A binder for this site on the basal-body rod modification protein FlgD, from Alphaproteobacteria, had to suit two kinds of surface at once. Target helices presented leucine, methionine and phenylalanine among glutamines and acidic residues, while the adjoining strands and loops mixed small side chains with charges of both signs. The problem was to cover the nonpolar patches without leaving the polar groups between them short of partners.

Target sequence: MITPTQQTTQTNTPTASAAQSKTSGLASDFETFLLMLTAQARNQDPLEPLDSSEYASQLAQFSMVEQQVQTNDLLSDLALSLGSVNLEELASWVGMDVRAAAAFQFDGAPETLFAQAEPAATSAVMVIRDSDGTVIDRITAPTNETEFVWAGTASDGSPLPDGTYAATLESYDGDELLSEQLAATYHQVVEAQVGEDAVLLTLDSGQIVPAGTVTAVRTGT

Starting binder sequence: SSEEERRRDLAELMRLLIKIMSVHNMVVFLFEGMMNLLAKIEEAAEEGDSEAFEEYLERFLEVFEERQRYRDEFEELYDEIQEVIERLKRQ

In silico complex, binder last:
Amino acid sequence: MITPTQQTTQTNTPTASAAQSKTSGLASDFETFLLMLTAQARNQDPLEPLDSSEYASQLAQFSMVEQQVQTNDLLSDLALSLGSVNLEELASWVGMDVRAAAAFQFDGAPETLFAQAEPAATSAVMVIRDSDGTVIDRITAPTNETEFVWAGTASDGSPLPDGTYAATLESYDGDELLSEQLAATYHQVVEAQVGEDAVLLTLDSGQIVPAGTVTAVRTGT
Amino acid sequence: SSEEERRRDLAELMRLLIKIMSVHNMVVFLFEGMMNLLAKIEEAAEEGDSEAFEEYLERFLEVFEERQRYRDEFEELYDEIQEVIERLKRQ
């Protein structure tokens, strides 16, 4: 019996809960599928056409829904601590450049990366990943600096392709990894919107960050 | 004092928010990388290029393991943030 509209609302929340449950199970199914595929490749079995490639892509997309739901729940919980939003503030963000820890668009020009090594670190490495998520460069970084320029060149000096990249600063004490920090870069804000209880900024890379996590602002070019 | 404790908890919460959002951004980035690699795996299979297929599959598994590491870190930070929020609710 769904007596109150709120009982139906509990059932309506199951869309998000059910999607989250399904996404968790689908991520495990995805890993199992990949293990089987690896075993087939190692045994040199002929591979059938991957008519399940769209299925695998949808399984992965559902696992991403889980990530989005948890992040939204977190931002909703933070509303008690971060205060309110007004519409005039939203308009002022669009077109500005913000410094935020996110993946960035590389267009052939050197990128300035901002990150800080752990205070206890004896060494640090800037790790660059391309749009496949593959590590393509590891650059020794001074532990006493917070601004690094990435030229965007391959080992032979040729320019890397335009596209989305991410840079993480790994801090080490000897051989011990202390932390990994996604480096911040400047991004142009292309959209600002009211989320549950936070202003959300859509960056020109497509990534979305809460305005409260921006560390610097400048006028856009 | 109670006000000083609240201030410290709010500062801690802000620090954790910046960290968890950067971790979230890595999870998203690596997910998109996995999708790009799946497309390359499919292409290699259709062309019968078993060497490329094995290479892209190996890369995919590496990126997936990295994504799971960041997911684990996200979950740890999530729990830590919830604890701070609970303290703030009691102040």
């Amino acid at each position: 019996m769904i007596t109150p509209t709120q009982q139906t609302t509990q059932t309506n929340t199951p869309t998000a809960s059910a999607a989250q449950s399904k996404t968790s199970g689908l991520a495990s199914d995805f890993e199992t599928f990949l293990l089987m595929l690896t075993a087939q490749a190692r045994n040199q079995d002929p591979l059938e056409p991957l008519d399940s490639s769209e299925y695998a892509s949808q399984l992965a997309q559902f696992s991403m829904v889980e990530q989005q739901v948890q992040t939204n729940d977190l931002l909703s919980d933070l509303a008690l601590s971060l205060g309110s939003v007004n519409l005039e503030e939203l308009a002022s963000w669009v077109g500005m450049d913000v410094r935020a820890a996110a993946a960035f668009q590389f267009d052939g020009a050197p990128e300035t990366l901002f990150a800080q090594a752990e205070p206890a670190a004896t060494s640090a490495v800037m790790v660059i990943r391309d749009s496949d998520g593959t590590v393509i460069d590891r650059i020794t970084a001074p532990t006493n600096e917070t601004e690094f320029v990435w030229a965007g060149t391959a080992s032979d000096g040729s320019p890397l392709p335009d596209g989305t990249y991410a840079a993480t600063l790994e801090s080490y004490d000897g051989d011990e990894l202390l932390s990994e920090q996604l480096a911040a870069t400047y991004h142009q804000v292309v959209e600002a919107q009211v989320g549950e209880d936070a202003v959300l900024l859509t960056l020109d890379s497509g990534q979305i960050v809460p305005a409260g996590t921006v560390t610097a602002v400048r006028t856009g070019t | 004092s109670s006000e000083e404790e609240r201030r410290r908890d709010l500062a801690e919460l802000m620090r954790l928010l910046i960290k968890i959002m950067s971790v979230h951004n890595m999870v998203v980035f690596l997910f998109e990388g996995m999708m790009n690699l799946l497309a390359k795996i499919e292409e290699a299979a259709e062309e019968g290029d078993s060497e490329a297929f094995e290479e892209y599959l190996e890369r995919f598994l590496e990126v997936f393991e990295e994504r799971q590491r960041y997911r684990d870190e996200f979950e740890e930070l999530y729990d830590e943030i919830q604890e701070v929020i609970e303290r703030l609710k009691r102040q």

The binder was a 91-residue minibinder that met the target with two helices. All structures and effects described here came from comparing computational predictions, and none was measured. Each variant was made from, and judged against, the best design up to that point, called the baseline.

## Variant 1: F29L

With F29L, in binder helix 1, predicted binding was weaker. The phenylalanine had sat among the target's strands and loops, against A103, R129, S131, T164, Y165 and A166. The leucine variant could not be placed reliably on the target, so its contacts were unknown. A smaller, branched side chain probably could not fill a site that had accommodated a broad, flat ring. F29 was retained.

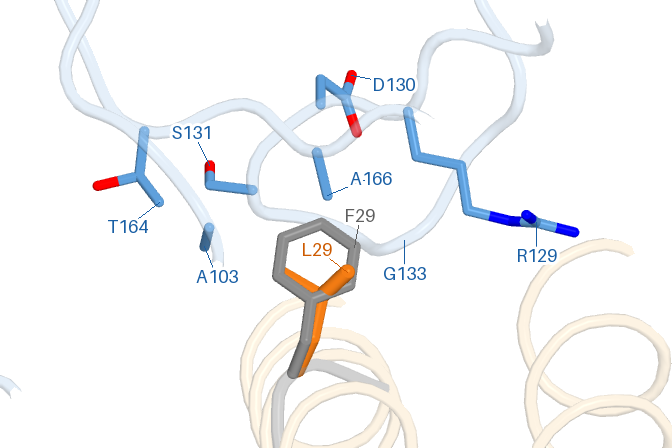
The F29L site, with the old side chain in gray, the new one in orange and target residues, including A103, R129, T164 and A166, in blue. Each close-up shows one of several predicted models, with close polar atoms joined by dashes; only those that persist from model to model count as bonds in the text.

## Variant 2: R71S

Computed binding went up with R71S, in helix 2. The arginine had formed a salt bridge with target E66 and hydrogen bonds with target Q67 and Q70, whereas the serine made no persistent contact. Elsewhere, binder F31 gained contact with target S63, and the losses included the hydrogen bond from binder H24 to target Q67.

These contacts did not readily explain the gain. One possibility was that confining and desolvating a long, charged side chain had cost more than its polar interactions returned. R71S entered the baseline.

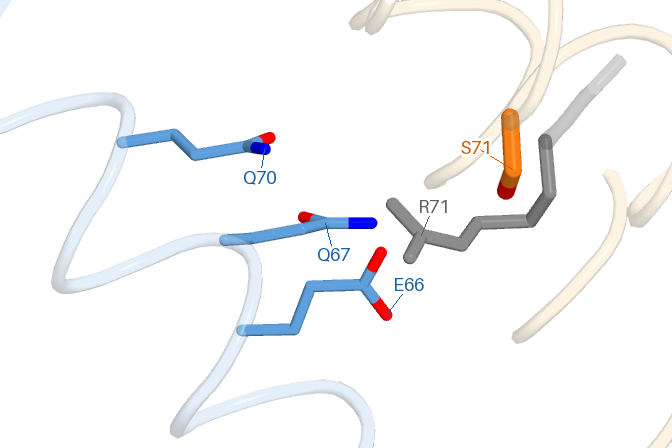
Binder mutation R71S beside target E66, Q67 and Q70.

## Variant 3: F60Y

The helix 2 variant F60Y was predicted to bind far more weakly. Binder F60 had rested on target F30 and L34, a nonpolar helical patch, and with tyrosine no dependable arrangement of the complex emerged. Tyrosine differs only by a hydroxyl, which is costly to bury without a well-placed partner, so the result suggested that this patch tolerated added polarity poorly. The mutation was discarded.

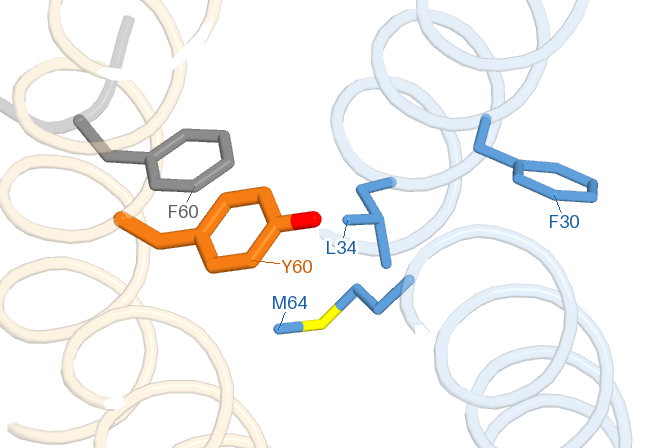
F60Y shown with target F30, L34 and M64.

## Variant 4: E66D

Predicted binding became stronger with E66D, in binder helix 2. The glutamate had made a salt bridge with target R129 but had also lain near the like charge of target E180. Aspartate, shorter by one methylene, kept the salt bridge without that close approach, and relief of repulsion was a plausible source of the gain.

Binder Y70 also settled against target E180, and binder F74 against target Q67, although binder R69 came near the positive charge of target R129. E66D was carried forward with R71S.

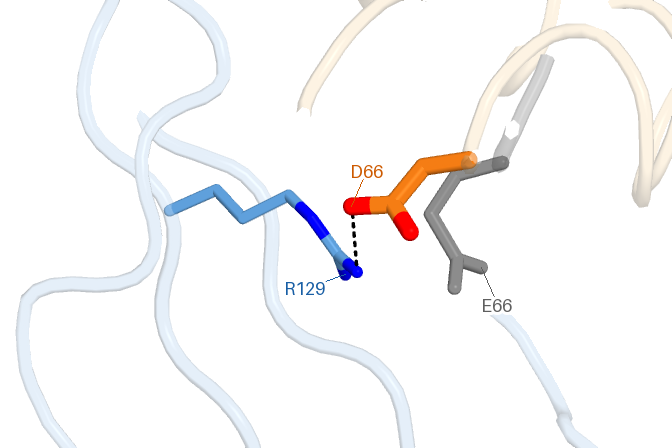
Binder mutation E66D next to target R129.

## Variant 5: F31L

Computed binding went down when F31L was introduced into helix 1. The phenylalanine had lain against target A60 and M64; the leucine kept M64 but met S63 in place of A60. New contacts appeared elsewhere, including binder E32 with target M64, while binder Y78 lost its contact with target Q70. The aromatic ring probably covered this stretch of the target better than leucine could, despite their shared nonpolar character. The baseline kept F31.

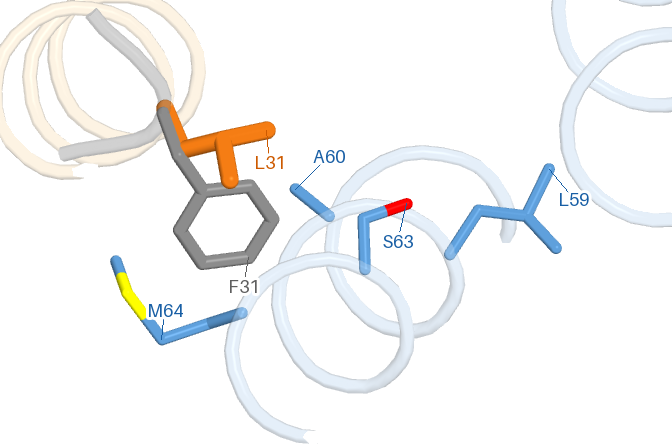
F31L among target L59, A60, S63 and M64.

## Variant 6: F60Y

F60Y was tested again, now alongside both R71S and E66D, and predicted binding was much weaker. This time a complex could be examined. The tyrosine kept the phenylalanine's contacts with target F30 and L34, reached L59 and formed a hydrogen bond with S63. The binder shifted as a whole, however, and its I20, F31 and F74 lost contact with target L74, A60 and Q67, respectively.

Accommodating the hydroxyl may therefore have come at the expense of the wider fit. Both tests pointed to a poor tolerance for tyrosine here, even when it found a polar partner, and F60 stayed.

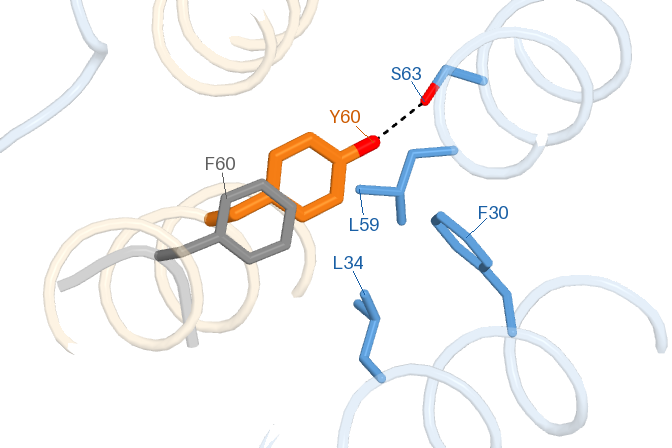
F60Y with target F30, L34, L59 and S63.

## Variant 7: M14L and F53M

Together, M14L in helix 1 and F53M in helix 2 left computed binding about the same. Binder M14 had contacted target L82, whereas the leucine only grazed target G212. At binder position 53, methionine preserved the phenylalanine's contact with target A41. Both mutations kept a nonpolar side chain, which may explain the tolerance, although opposing effects could not be excluded. Neither was adopted.

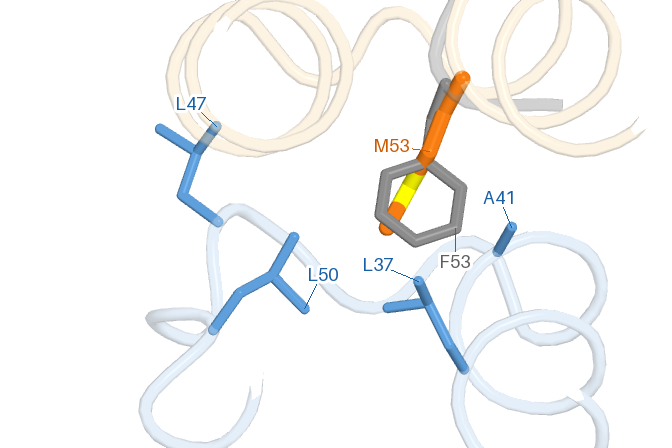
F53M near target L37, A41, L47 and L50.

## Variant 8: H24R

The helix 1 variant H24R was predicted to bind about as tightly as the baseline. The histidine had lain against target T71 and formed a hydrogen bond with it. Arginine made only glancing contacts with target Q68, T71 and I208, while binder L38 gained contact with target F33. The hydrogen bond apparently contributed little on balance, or its loss was offset. H24 was kept.

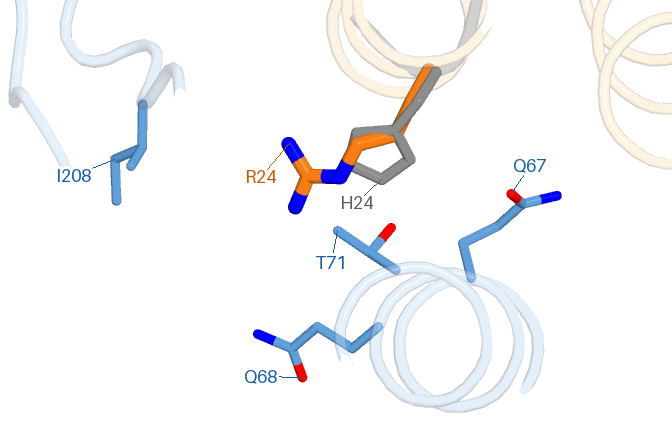
H24R alongside target Q67, Q68, T71 and I208.

## Variant 9: Y70W and I81Y

A variant combining Y70W and I81Y, both in helix 2, was predicted to bind more tightly. Binder Y70 had contacted target E180 and formed a hydrogen bond with it. Tryptophan gave up that bond but spread across target strand residues T168, E180, Q181 and L182. At binder position 81, tyrosine kept the isoleucine's contact with target L74 and extended to D77.

Some contacts disappeared elsewhere, including that of binder I85 with target D77. Broader coverage by the larger aromatic side chains probably outweighed these losses, but neither mutation was tested alone, so the gain could not be assigned to either. Both joined R71S and E66D in the baseline.

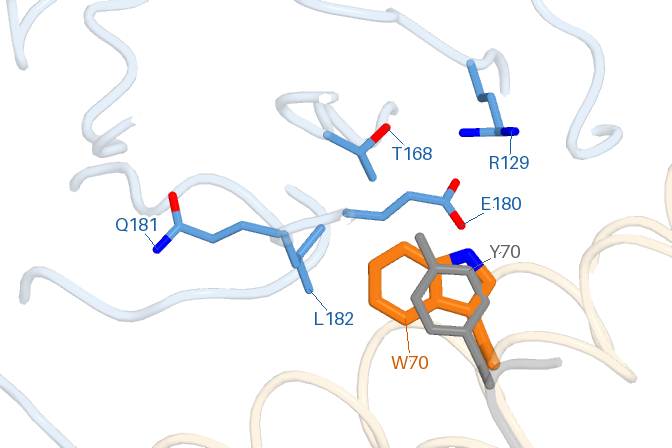
Y70W with target R129, T168, E180, Q181 and L182.

## Variant 10: S22P

Predicted binding was essentially unchanged by S22P, in helix 1. The serine had only brushed target A101 and L182, and proline made fuller contact with both. The binder also shifted, bringing its F31, M34 and M35 against target S63, F30 and A60, respectively. Proline lacks the backbone amide hydrogen used in helical hydrogen bonding, so strain in the helix may have cancelled the benefit of closer packing. S22P was not carried forward.

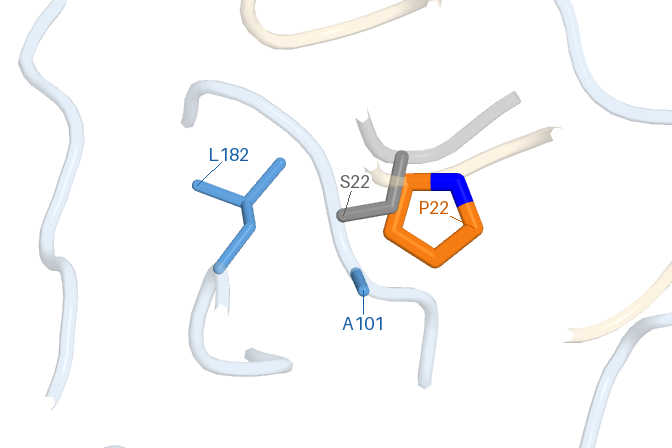
S22P beside target A101 and L182.

## Variant 11: I18M and R67H

Pairing I18M in helix 1 with R67H in helix 2 made no appreciable difference to computed binding. Methionine lay against target T213, as isoleucine had. Binder position 67 remained marginal, with the arginine skimming target M64 and the histidine skimming target S63. The result was consistent with one contact being preserved and the other being slight in either form. The baseline was left as it stood.

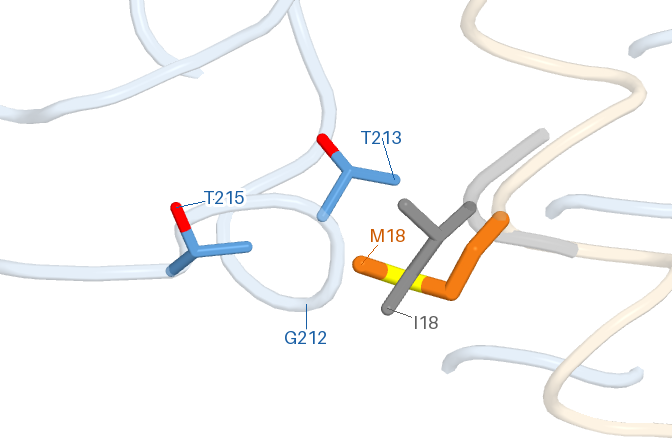
I18M near target G212, T213 and T215.

## Variant 12: E42K

Computed binding held steady after the charge reversal E42K, in helix 1. Like the glutamate, the lysine rested on target L50, and it added a salt bridge with target E54. Both side chains can offer methylene groups to a leucine, and an ion pair accessible to water often yields little net energy, which might account for the result. E42 was retained.

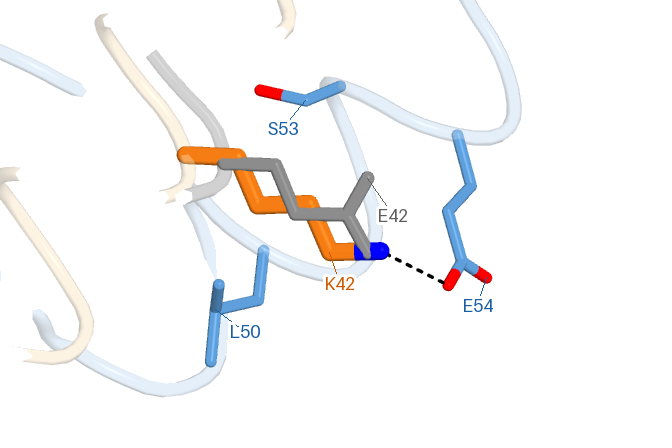
E42K with target L50, S53 and E54.

## Variant 13: F74I

With F74I, in helix 2, predicted binding remained comparable to the baseline. The ring had lain across target Q67 and Q70, whereas isoleucine scarcely reached Q70. The binder moved, gaining a hydrogen bond from its E42 to target S52 and contacts from its F53 and L61 to target A41 and L34. These may have compensated for the lost ring. The mutation was set aside.

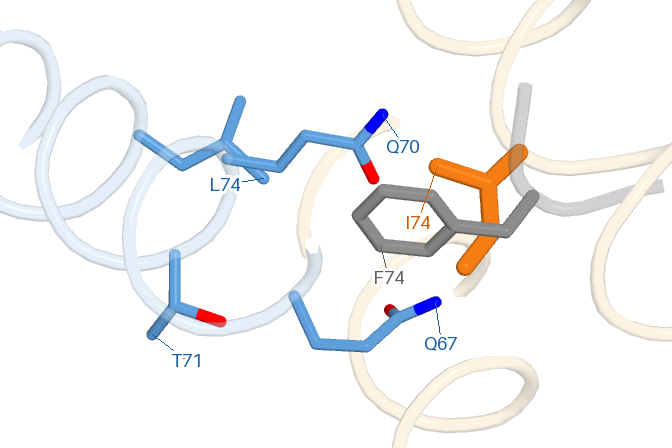
F74I facing target Q67, Q70, T71 and L74.

## Variant 14: Y78N

The helix 2 mutation Y78N had little effect on computed binding. The tyrosine had contacted target Q70 and L74 and formed a hydrogen bond with target D73, while asparagine held no lasting contact. Gains elsewhere included a salt bridge between binder R67 and target E66. Either such adjustments made up the difference, or the tyrosine contributed less than its contacts implied. Y78 stayed in the baseline.

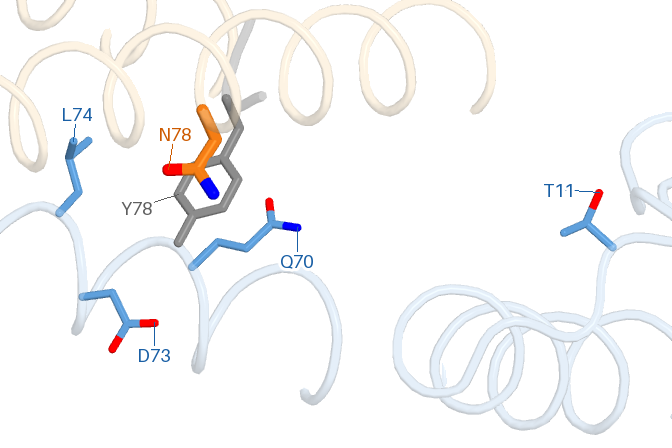
Y78N shown with target T11, Q70, D73 and L74.

## Variant 15: E46D

The E46D variant, altered in helix 1, was predicted to bind much as the baseline did. Neither glutamate nor aspartate engaged the target consistently, so shortening the side chain while keeping its charge probably left the interface chemistry largely intact. The mutation was not adopted.

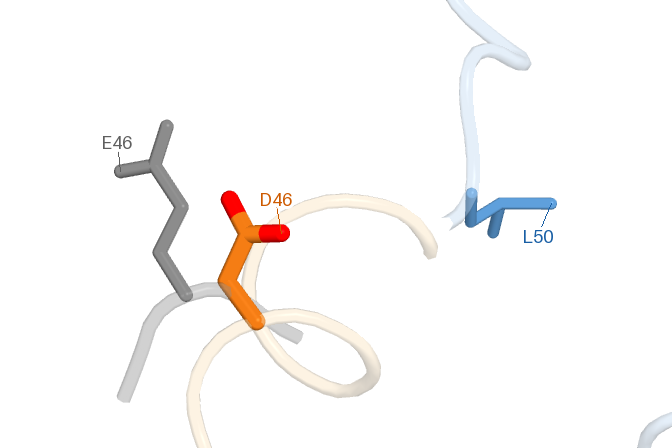
E46D and target L50.

## The resulting design

The best design was variant 9, which carried E66D, Y70W, R71S and I81Y. Its predicted binding was far stronger than that of the starting binder, and its interface was modelled with confidence.

Final binder sequence: SSEEERRRDLAELMRLLIKIMSVHNMVVFLFEGMMNLLAKIEEAAEEGDSEAFEEYLERFLEVFEDRQRWSDEFEELYDEYQEVIERLKRQ

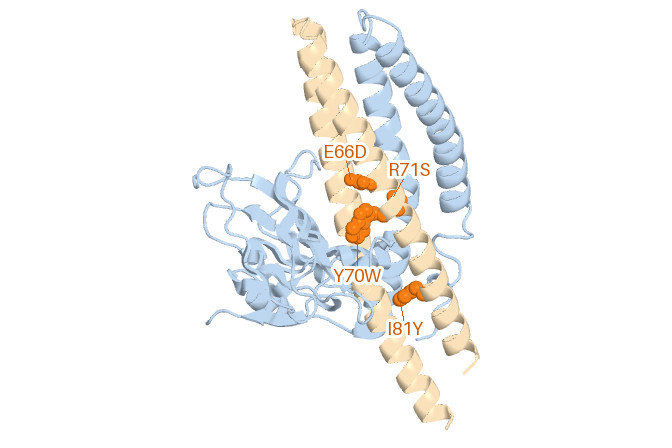
The whole final complex, with the target in pale blue, the binder in pale orange and the side chains changed by E66D, Y70W, R71S and I81Y as orange spheres.

## What the predictions favored

The predictions favored phenylalanine at three binder positions that appeared to carry the interface: F29 among target A103, R129 and T164 to A166, F31 on target M64, and F60 on target F30. They also favored the large aromatic pair of W70, over the target strands, and Y81, against target L74 and D77. Among polar residues, aspartate was preferred to glutamate at binder position 66, opposite target R129, and serine to arginine at position 71.

The mutations tried at binder positions 14, 18, 22, 24, 42, 46, 53, 67, 74 and 78 were tolerated, singly or in their tested pairs, without predicted benefit, and an extra hydrogen bond or salt bridge was an unreliable guide to improvement. On this evidence, a binder for this site should avoid leucine at positions 29 and 31, arginine at position 71 and, above all, tyrosine at position 60.